The target is a thiamine-binding protein domain-containing protein, or possibly one domain of it: MRLRVEFTTEPFDLDEAPPHALVAREVIEGAELDAVDVGPFGNTVEGGADSVLTAVDALLRKALDAGATRVSLQVNVIGEEEGG

The starting binder is a nanobody: QVKLEESGGGSVQTGGSLRLTCAASGRISRIEQMGWFRQAPGKEREFVSGIMFRSGITGYADSVKGRFTISRDNAKNTVDLQMNSLKPEDTAIYYCAALVILRRGGPPETGFYWGQGTQVTVSS

Predicted complex (target, then binder):
């Protein structure tokens, strides 16, 4: 099962990415994922279900620890893995 | 090249409404996200609202929650900001911003773009 997760962390910043956004970015860039898109408002990740859900658990914990007051996300099934 | 064009700015009284539109054009494969920032005189540019184009996830600055609504049209590559219950402190230049996947050969490439801004003035 392959997943796509789109997520944001709040509060949003004007000049620099806040600490919670930076740690979330570090988690998803360090994870074994098929695609990672990082933007100024939100981020998108894709990959196998286990890898994506492991990354989501870590980003939630680390972003909240780093000062995020809200994390919003949507999880979509985008396909199946072949012998993954 | 990608261009963002804002429209819908203007002057209204406190409590009034305005609707801003931003249209993205050019060499775009798809839009990942669009949003609005604003800058009042003597202040730093601040985030107002954003939307993820695929999922429709939205976000709002605390100062505008419940009063502003962002929406997108994937077919037109546009984003709208419906601004209700406007206050004098909403007076600013409003800038559209977009993160897009560029139309080109080879690996996907992202680009981040700003519009020229549109003035919103809310009088007491």
């Amino acid at each position: 099962m392959r997943l796509r997760v789109e997520f944001t962390t709040e509060p949003f910043d004007l000049d620099e990415a806040p600490p919670h956004a930076l740690v979330a970015r570090e988690v998803i860039e360090g994870a074994e994922l098929d695609a990672v898109d990082v933007g100024p408002f939100g981020n998108t990740v894709e990959g196998g279900a286990d890898s994506v859900l492991t990354a989501v658990d870590a980003l939630l914990r680390k972003a909240l620890d780093a000062g995020a007051t809200r994390v919003s996300l949507q999880v979509n099934v985008i396909g199946e893995e072949e012998g993954g | 090249q990608v261009k963002l064009e804002e429209s819908g700015g203007g002057s209204v009284q406190t409590g009034g409404s305005l609707r801003l539109t931003c249209a993205a054009s050019g060499r775009i494969s798809r839009i990942e996200q669009m949003g609005w920032f604003r800058q009042a005189p003597g202040k730093e540019r601040e985030f107002v609202s954003g939307i993820m184009f695929r999922s429709g996830i939205t976000g709002y600055a605390d100062s505008v929650k419940g009063r502003f609504t962002i929406s997108r049209d994937n077919a037109k590559n546009t984003v709208d900001l419906q601004m209700n219950s406007l206050k004098p402190e909403d007076t600013a230049i409003y800038y559209c911003a977009a993160l897009v996947i560029l139309r080109r050969g080879g690996p996907p490439e992202t680009g981040f773009y700003w519009g020229q801004g549109t003035q919103v003035t809310v009088s007491s």

Residues are numbered sequentially along each chain, not by an antibody scheme. The target site spans strand residues, including Glu6, Asp37 and Ser72 to Gln74, and loops bearing Phe12 and Gly39 to Gly42. The nanobody meets it with its three binding loops, the CDRs, and part of its framework. All structures and binding effects here are inferred by computation, not observed. Each round mutates the incumbent, the best nanobody so far.

What do Ser55Glu in CDR2 and Leu99Ile in CDR3 do to the starting design? They are predicted to be strongly deleterious, leaving no reliable pose. Ser55 hydrogen-bonds to target Glu6 and rests against Gln74, so a glutamate would plausibly crowd the spot and bring two negative charges together. Leu99 only grazes target Val38 and Gly39, making it the less likely cause.

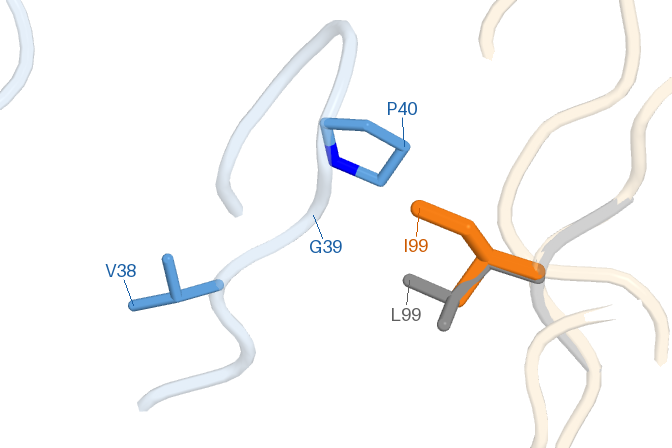
Leu99Ile, overlaid on the earlier pose, is shown near target Val38, Gly39 and Pro40, with the old side chain gray, the new one orange and target residues blue. In every panel, a dashed line is a polar contact in that particular model; a bond that most other predictions lack is treated as absent in the text.

How do Arg54Thr and Ser55Asn, neighbors in CDR2, fare? Predicted binding weakens sharply, and the placement becomes uncertain. Arg54 lies against the like-charged target Arg4 but forms a salt bridge with Glu6, which threonine cannot do. Asparagine can hydrogen-bond, though perhaps not within serine's space.

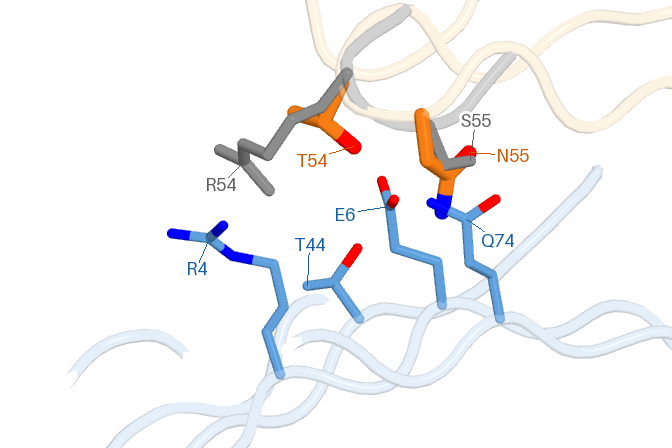
Arg54Thr and Ser55Asn are overlaid on the earlier pose near target Arg4, Glu6 and Gln74.

What about Gln33Glu in CDR1, with Gly50Pro, Arg54Gln and Ser55Thr in CDR2? The set is predicted to be highly deleterious, with no dependable pose. Gln33 hydrogen-bonds to the backbone of target Phe41 and Gly42, and glutamate lacks its amide donor. Proline may strain the backbone beside target Phe41, and both partners of target Glu6 change, so the blame cannot be assigned.

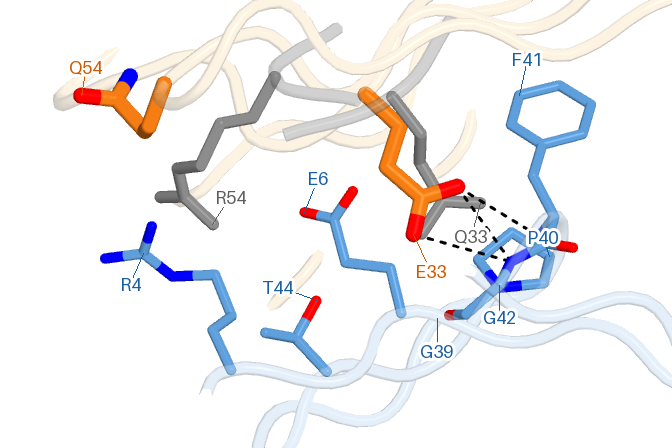
Gln33Glu and Arg54Gln are shown with target Arg4, Glu6 and Gly39 to Gly42.

Next, what follows from Ser29Leu and Gln33Asp in CDR1, plus Arg104Val and Phe112Asp in CDR3? They are predicted to weaken binding greatly, and again the pose is unresolved. Ser29 and Arg104 have no consistent target contact. Suspicion falls more on the two aspartates, which put charge where Gln33 meets the target's Phe41 loop and Phe112 covers its Pro40.

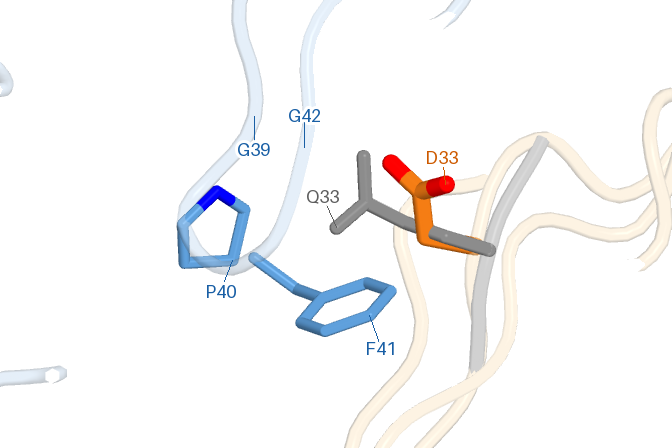
Gln33Asp is overlaid on the earlier pose beside target Gly39 to Gly42.

How does CDR2 respond to Ser55Thr and Gly59Arg? The prediction is strongly deleterious, with no trustworthy placement. Threonine keeps the hydroxyl but adds a methyl group beside target Glu6. Arginine puts a long, charged chain where glycine skims target Phe12 and Phe41. Either could be too bulky.

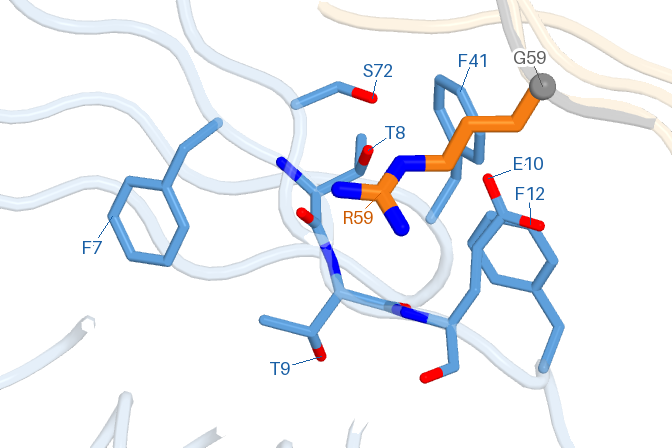
Gly59Arg is overlaid on the earlier pose near target Glu10, Phe12 and Phe41.

What happens with Glu32Ser in CDR1 and Thr110Lys in CDR3? The pair is predicted to be strongly beneficial and becomes the incumbent. Glu32 sat near the like-charged target Asp37, whereas serine makes no lasting contact. Thr110 only brushed that aspartate, while lysine lies against it and forms a salt bridge. Relieving repulsion and adding attraction probably work together, though their shares are unknown. The gain comes even as Arg54 loses its salt bridge to target Glu6.

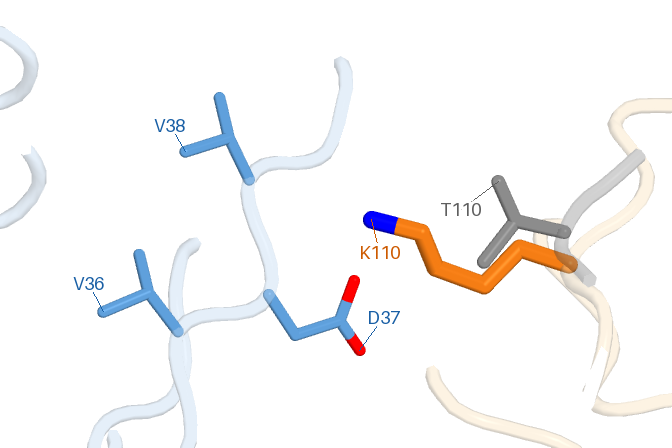
Thr110Lys is shown with target Val36, Asp37 and Val38.

On this new background, what do Ile51Lys and Gly59Pro in CDR2 do alongside Leu99Phe and Phe112Met in CDR3? They are predicted to weaken binding severely. Pro59 meets target Phe12, Phe99 covers target Gly39 and Pro40, and Met112 keeps the Pro40 contact, while Lys51 loses a faint touch on target Phe41. However, the pose shifts: Lys110 loses its salt bridge and the binder's Met52 leaves target Phe41. The new contacts apparently do not repay those losses.

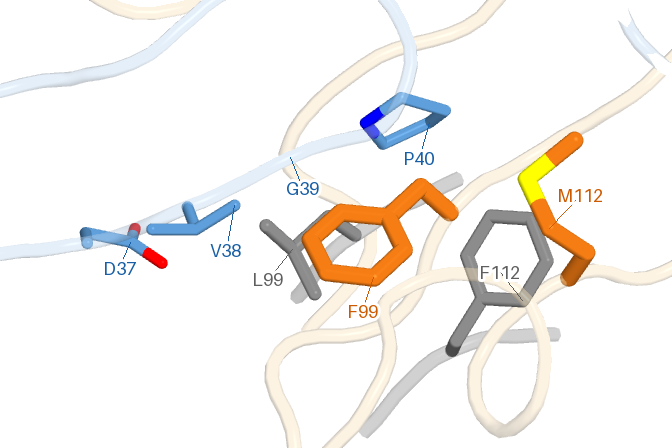
Leu99Phe and Phe112Met are shown with target Asp37 to Pro40.

What is the effect of Ser55Lys with Leu99His? It is predicted to be very deleterious, and no convincing pose emerges. Lysine might seem a natural partner for target Glu6, but serine's close hydrogen bonding probably depends on being small. Histidine, replacing a light contact with target Val38 and Gly39, could also contribute.

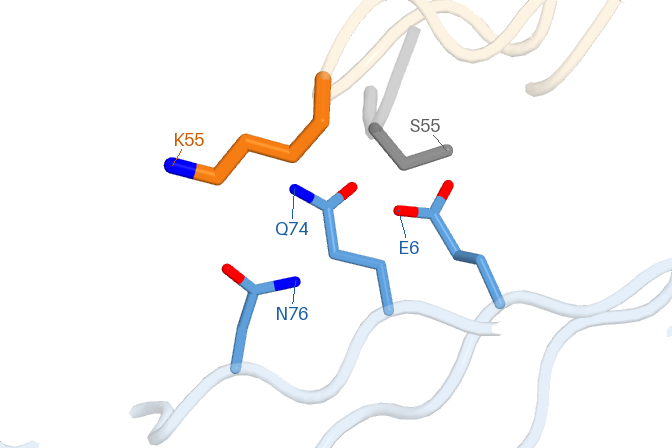
Ser55Lys is shown with target Glu6, Gln74 and Asn76.

Where do Ile51Val and Leu99Glu lead? They are predicted to strengthen binding, and both are carried forward. Valine grazes target Phe41 as isoleucine did, while Glu99 brings a like charge close to target Asp37, normally a liability. Gln33 gains contact with target Pro40, but the contacts do not really explain the improvement.

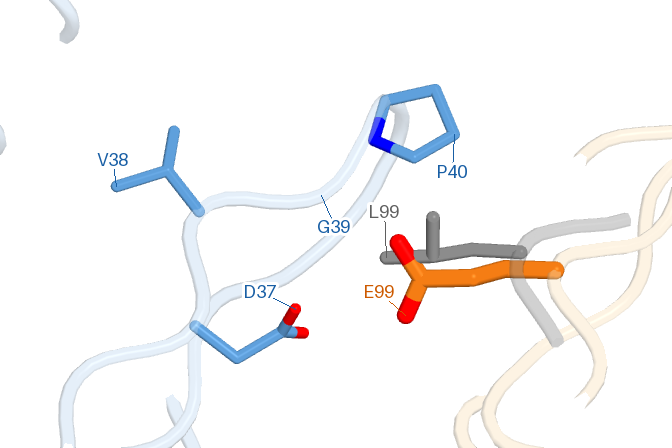
Leu99Glu is shown with target Asp37 to Pro40.

What if Gln33Ser, Val51Ile, Glu99His and Phe112Asp arrive together? The combination is predicted to be deleterious. His99 looks attractive, hydrogen-bonding to target Asp37 and resting on Gly39 and Pro40, and position 51 keeps its slight contact. But Ser33 loses glutamine's backbone hydrogen bonds, and Asp112 scarcely reaches target Pro40. The looser hold on this loop probably outweighs what histidine adds.

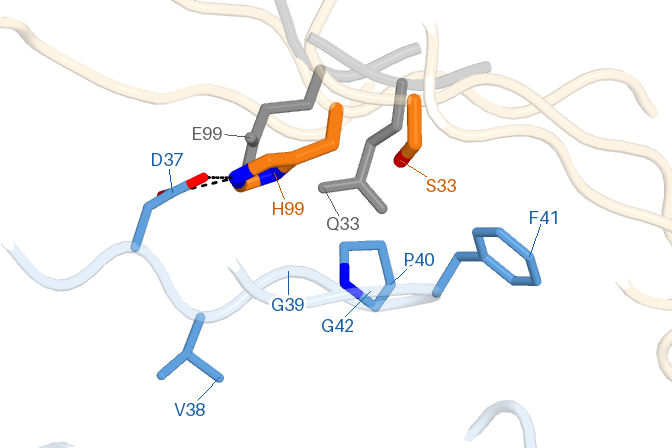
Glu99His and Gln33Ser are shown with target Asp37 to Gly42.

And Gln33Asp with Glu99Arg? Binding is predicted to weaken. Asp33 retains hydrogen bonds to the target's Phe41 and Gly42 backbone. Arg99 lies along target Val38 and Gly39, but it is the binder's Arg30 that gains a salt bridge with target Asp37. Meanwhile Ser55 loses its backbone hydrogen bond to target Glu6 and its packing against Glu6 and Gln74, a distant cost that may account for the decline.

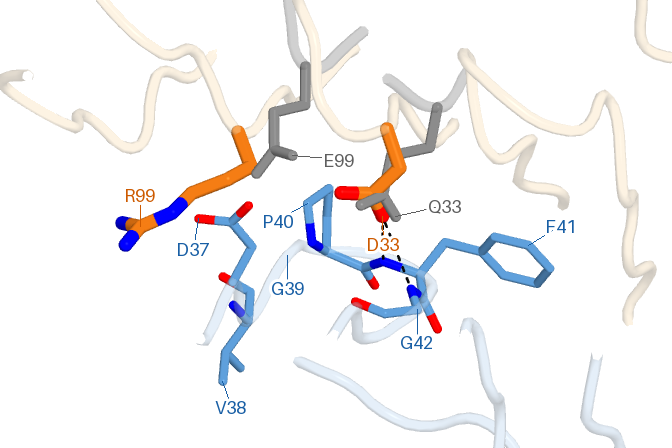
Gln33Asp and Glu99Arg are shown with target Asp37 to Gly42.

Do Ile101Ser and Phe112Tyr in CDR3 change the picture? They are predicted to be neutral, so the incumbent stays. Neither residue at 101 holds a target contact, and tyrosine's ring covers target Pro40 much as phenylalanine's does.

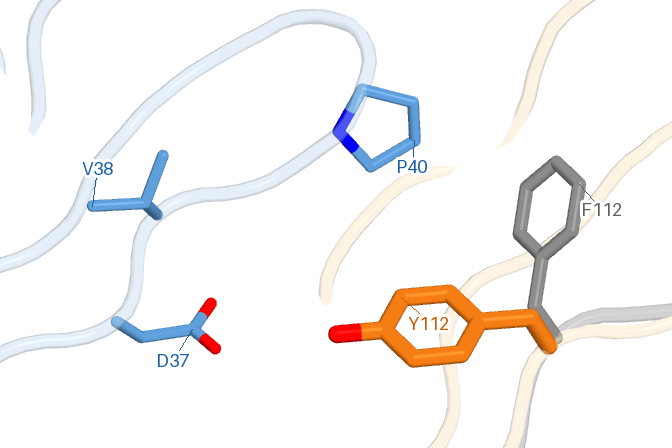
Phe112Tyr is shown with target Asp37, Val38 and Pro40.

What if those same mutations, Ile101Ser and Phe112Tyr, are joined by Ser29Phe and Ser32Ile in CDR1? This set is predicted to be beneficial, and all four enter the incumbent. The comparison with the previous round points to the CDR1 pair, alone or in concert with the others. Contacts offer little explanation: Phe29 and Ser101 do not engage the target, Ile32 only skims target Asp37, and Tyr112 now lightly touches target Asp37, Val38 and Pro40.

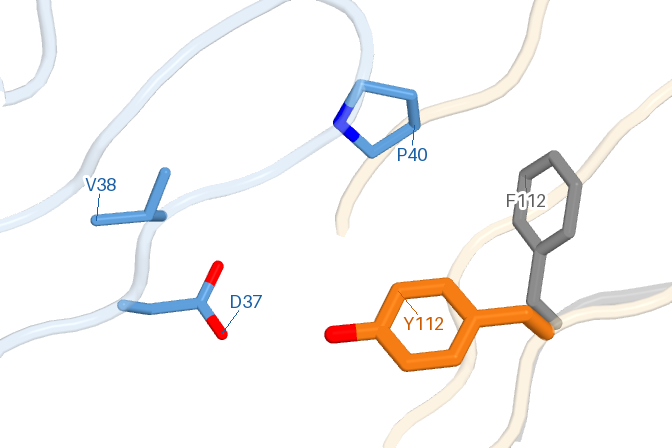
Phe112Tyr is shown in this variant beside target Asp37, Val38 and Pro40.

How about Val51Ile and Thr58Arg in CDR2? The predicted effect is neutral, and neither is kept. Both positions are marginal to target Phe41 before and after, which may be why they tolerate change. A new hydrogen bond from the binder's Arg30 to the backbone of target Gly84 brings no evident advantage.

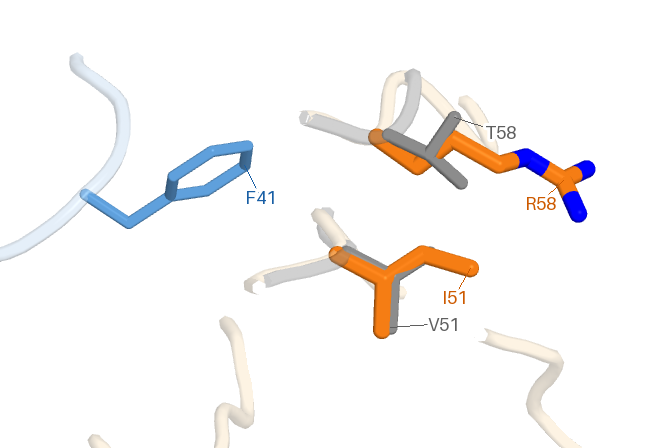
Val51Ile and Thr58Arg are shown with target Phe41.

What comes of Ile57Val in CDR2 with Tyr112Ser in CDR3? A large weakening of binding is predicted. Ile57 sits against target Glu6, Ser72 and Leu73, whereas valine, one carbon smaller, merely brushes Thr8 and Phe41. Ser55 also loses packing against target Glu6, and Ser112 no longer reaches the target. Both smaller side chains give up contact, and either may be responsible.

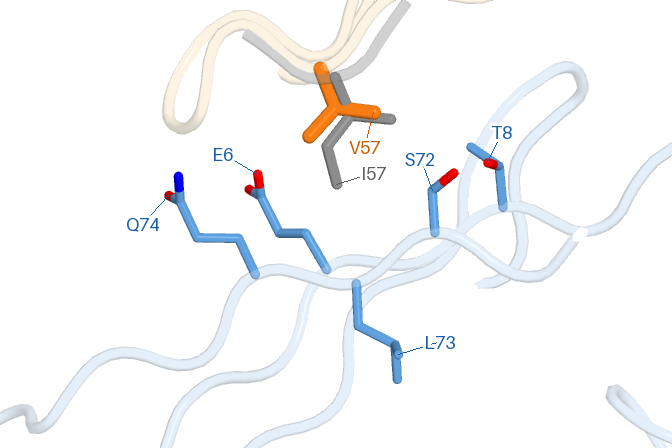
Ile57Val is shown with target Glu6, Thr8 and Ser72 to Gln74.

What do Gln33Gly, Val51Ala, Ser55Asn and Ile57Tyr do together? They are predicted to be strongly deleterious, and the nanobody cannot be placed reliably. Glycine removes the side chain that holds the target's Phe41 loop, and alanine trims a minor contact there. Asparagine and tyrosine add bulk near target Glu6, where the fit appears to be close already.

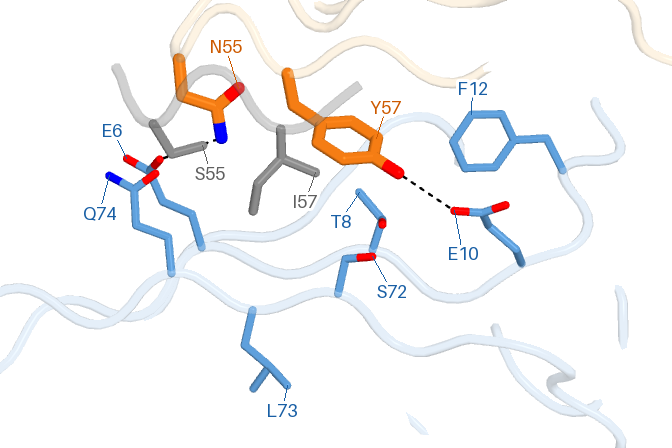
Ile57Tyr and Ser55Asn are shown with target Glu6, Thr8 and Ser72 to Gln74.

The best design overall carries Ser29Phe, Glu32Ile, Ile51Val, Leu99Glu, Ile101Ser, Thr110Lys and Phe112Tyr. It is predicted to bind far better than the start, with a confidently modelled interface: QVKLEESGGGSVQTGGSLRLTCAASGRIFRIIQMGWFRQAPGKEREFVSGVMFRSGITGYADSVKGRFTISRDNAKNTVDLQMNSLKPEDTAIYYCAAEVSLRRGGPPEKGYYWGQGTQVTVSS

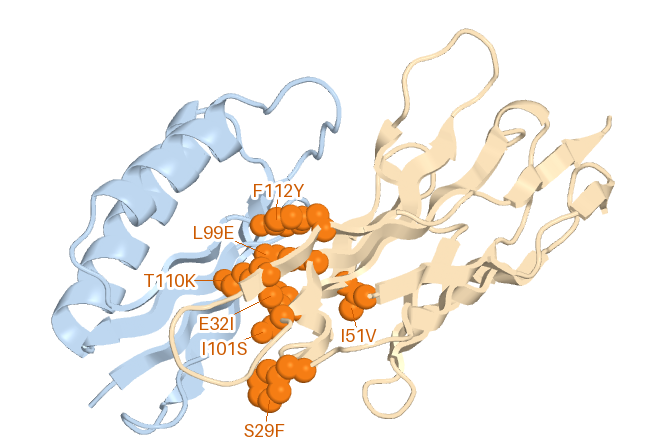
The final complex is shown with the target pale blue, the binder pale orange and the side chains that differ from the start as orange spheres.

The predictions favor a binder that holds three parts of this target. On the strands around target Glu6, they favor a small hydrogen-bonding serine at 55 and a snugly fitting isoleucine at 57. At the target's Pro40 to Gly42 loop, they favor Gln33 for backbone hydrogen bonds, hydrophobic support from Met52 and Phe47, and an aromatic ring at 112. Facing target Asp37, they favor lysine at 110 together with an uncharged residue at 32. Framework Lys65 adds a salt bridge to target Glu10, though it is never varied.

The changes to avoid are enlarging Ser55, replacing Gln33, and shrinking the side chains at 57 or 112. Every variant containing one is predicted to be deleterious, although none is tested alone. Charge matching is an incomplete guide here, since Glu99 belongs to the best design despite sitting near target Asp37. Added contacts tend to disappoint in these predictions when the hold on the three main patches is loosened.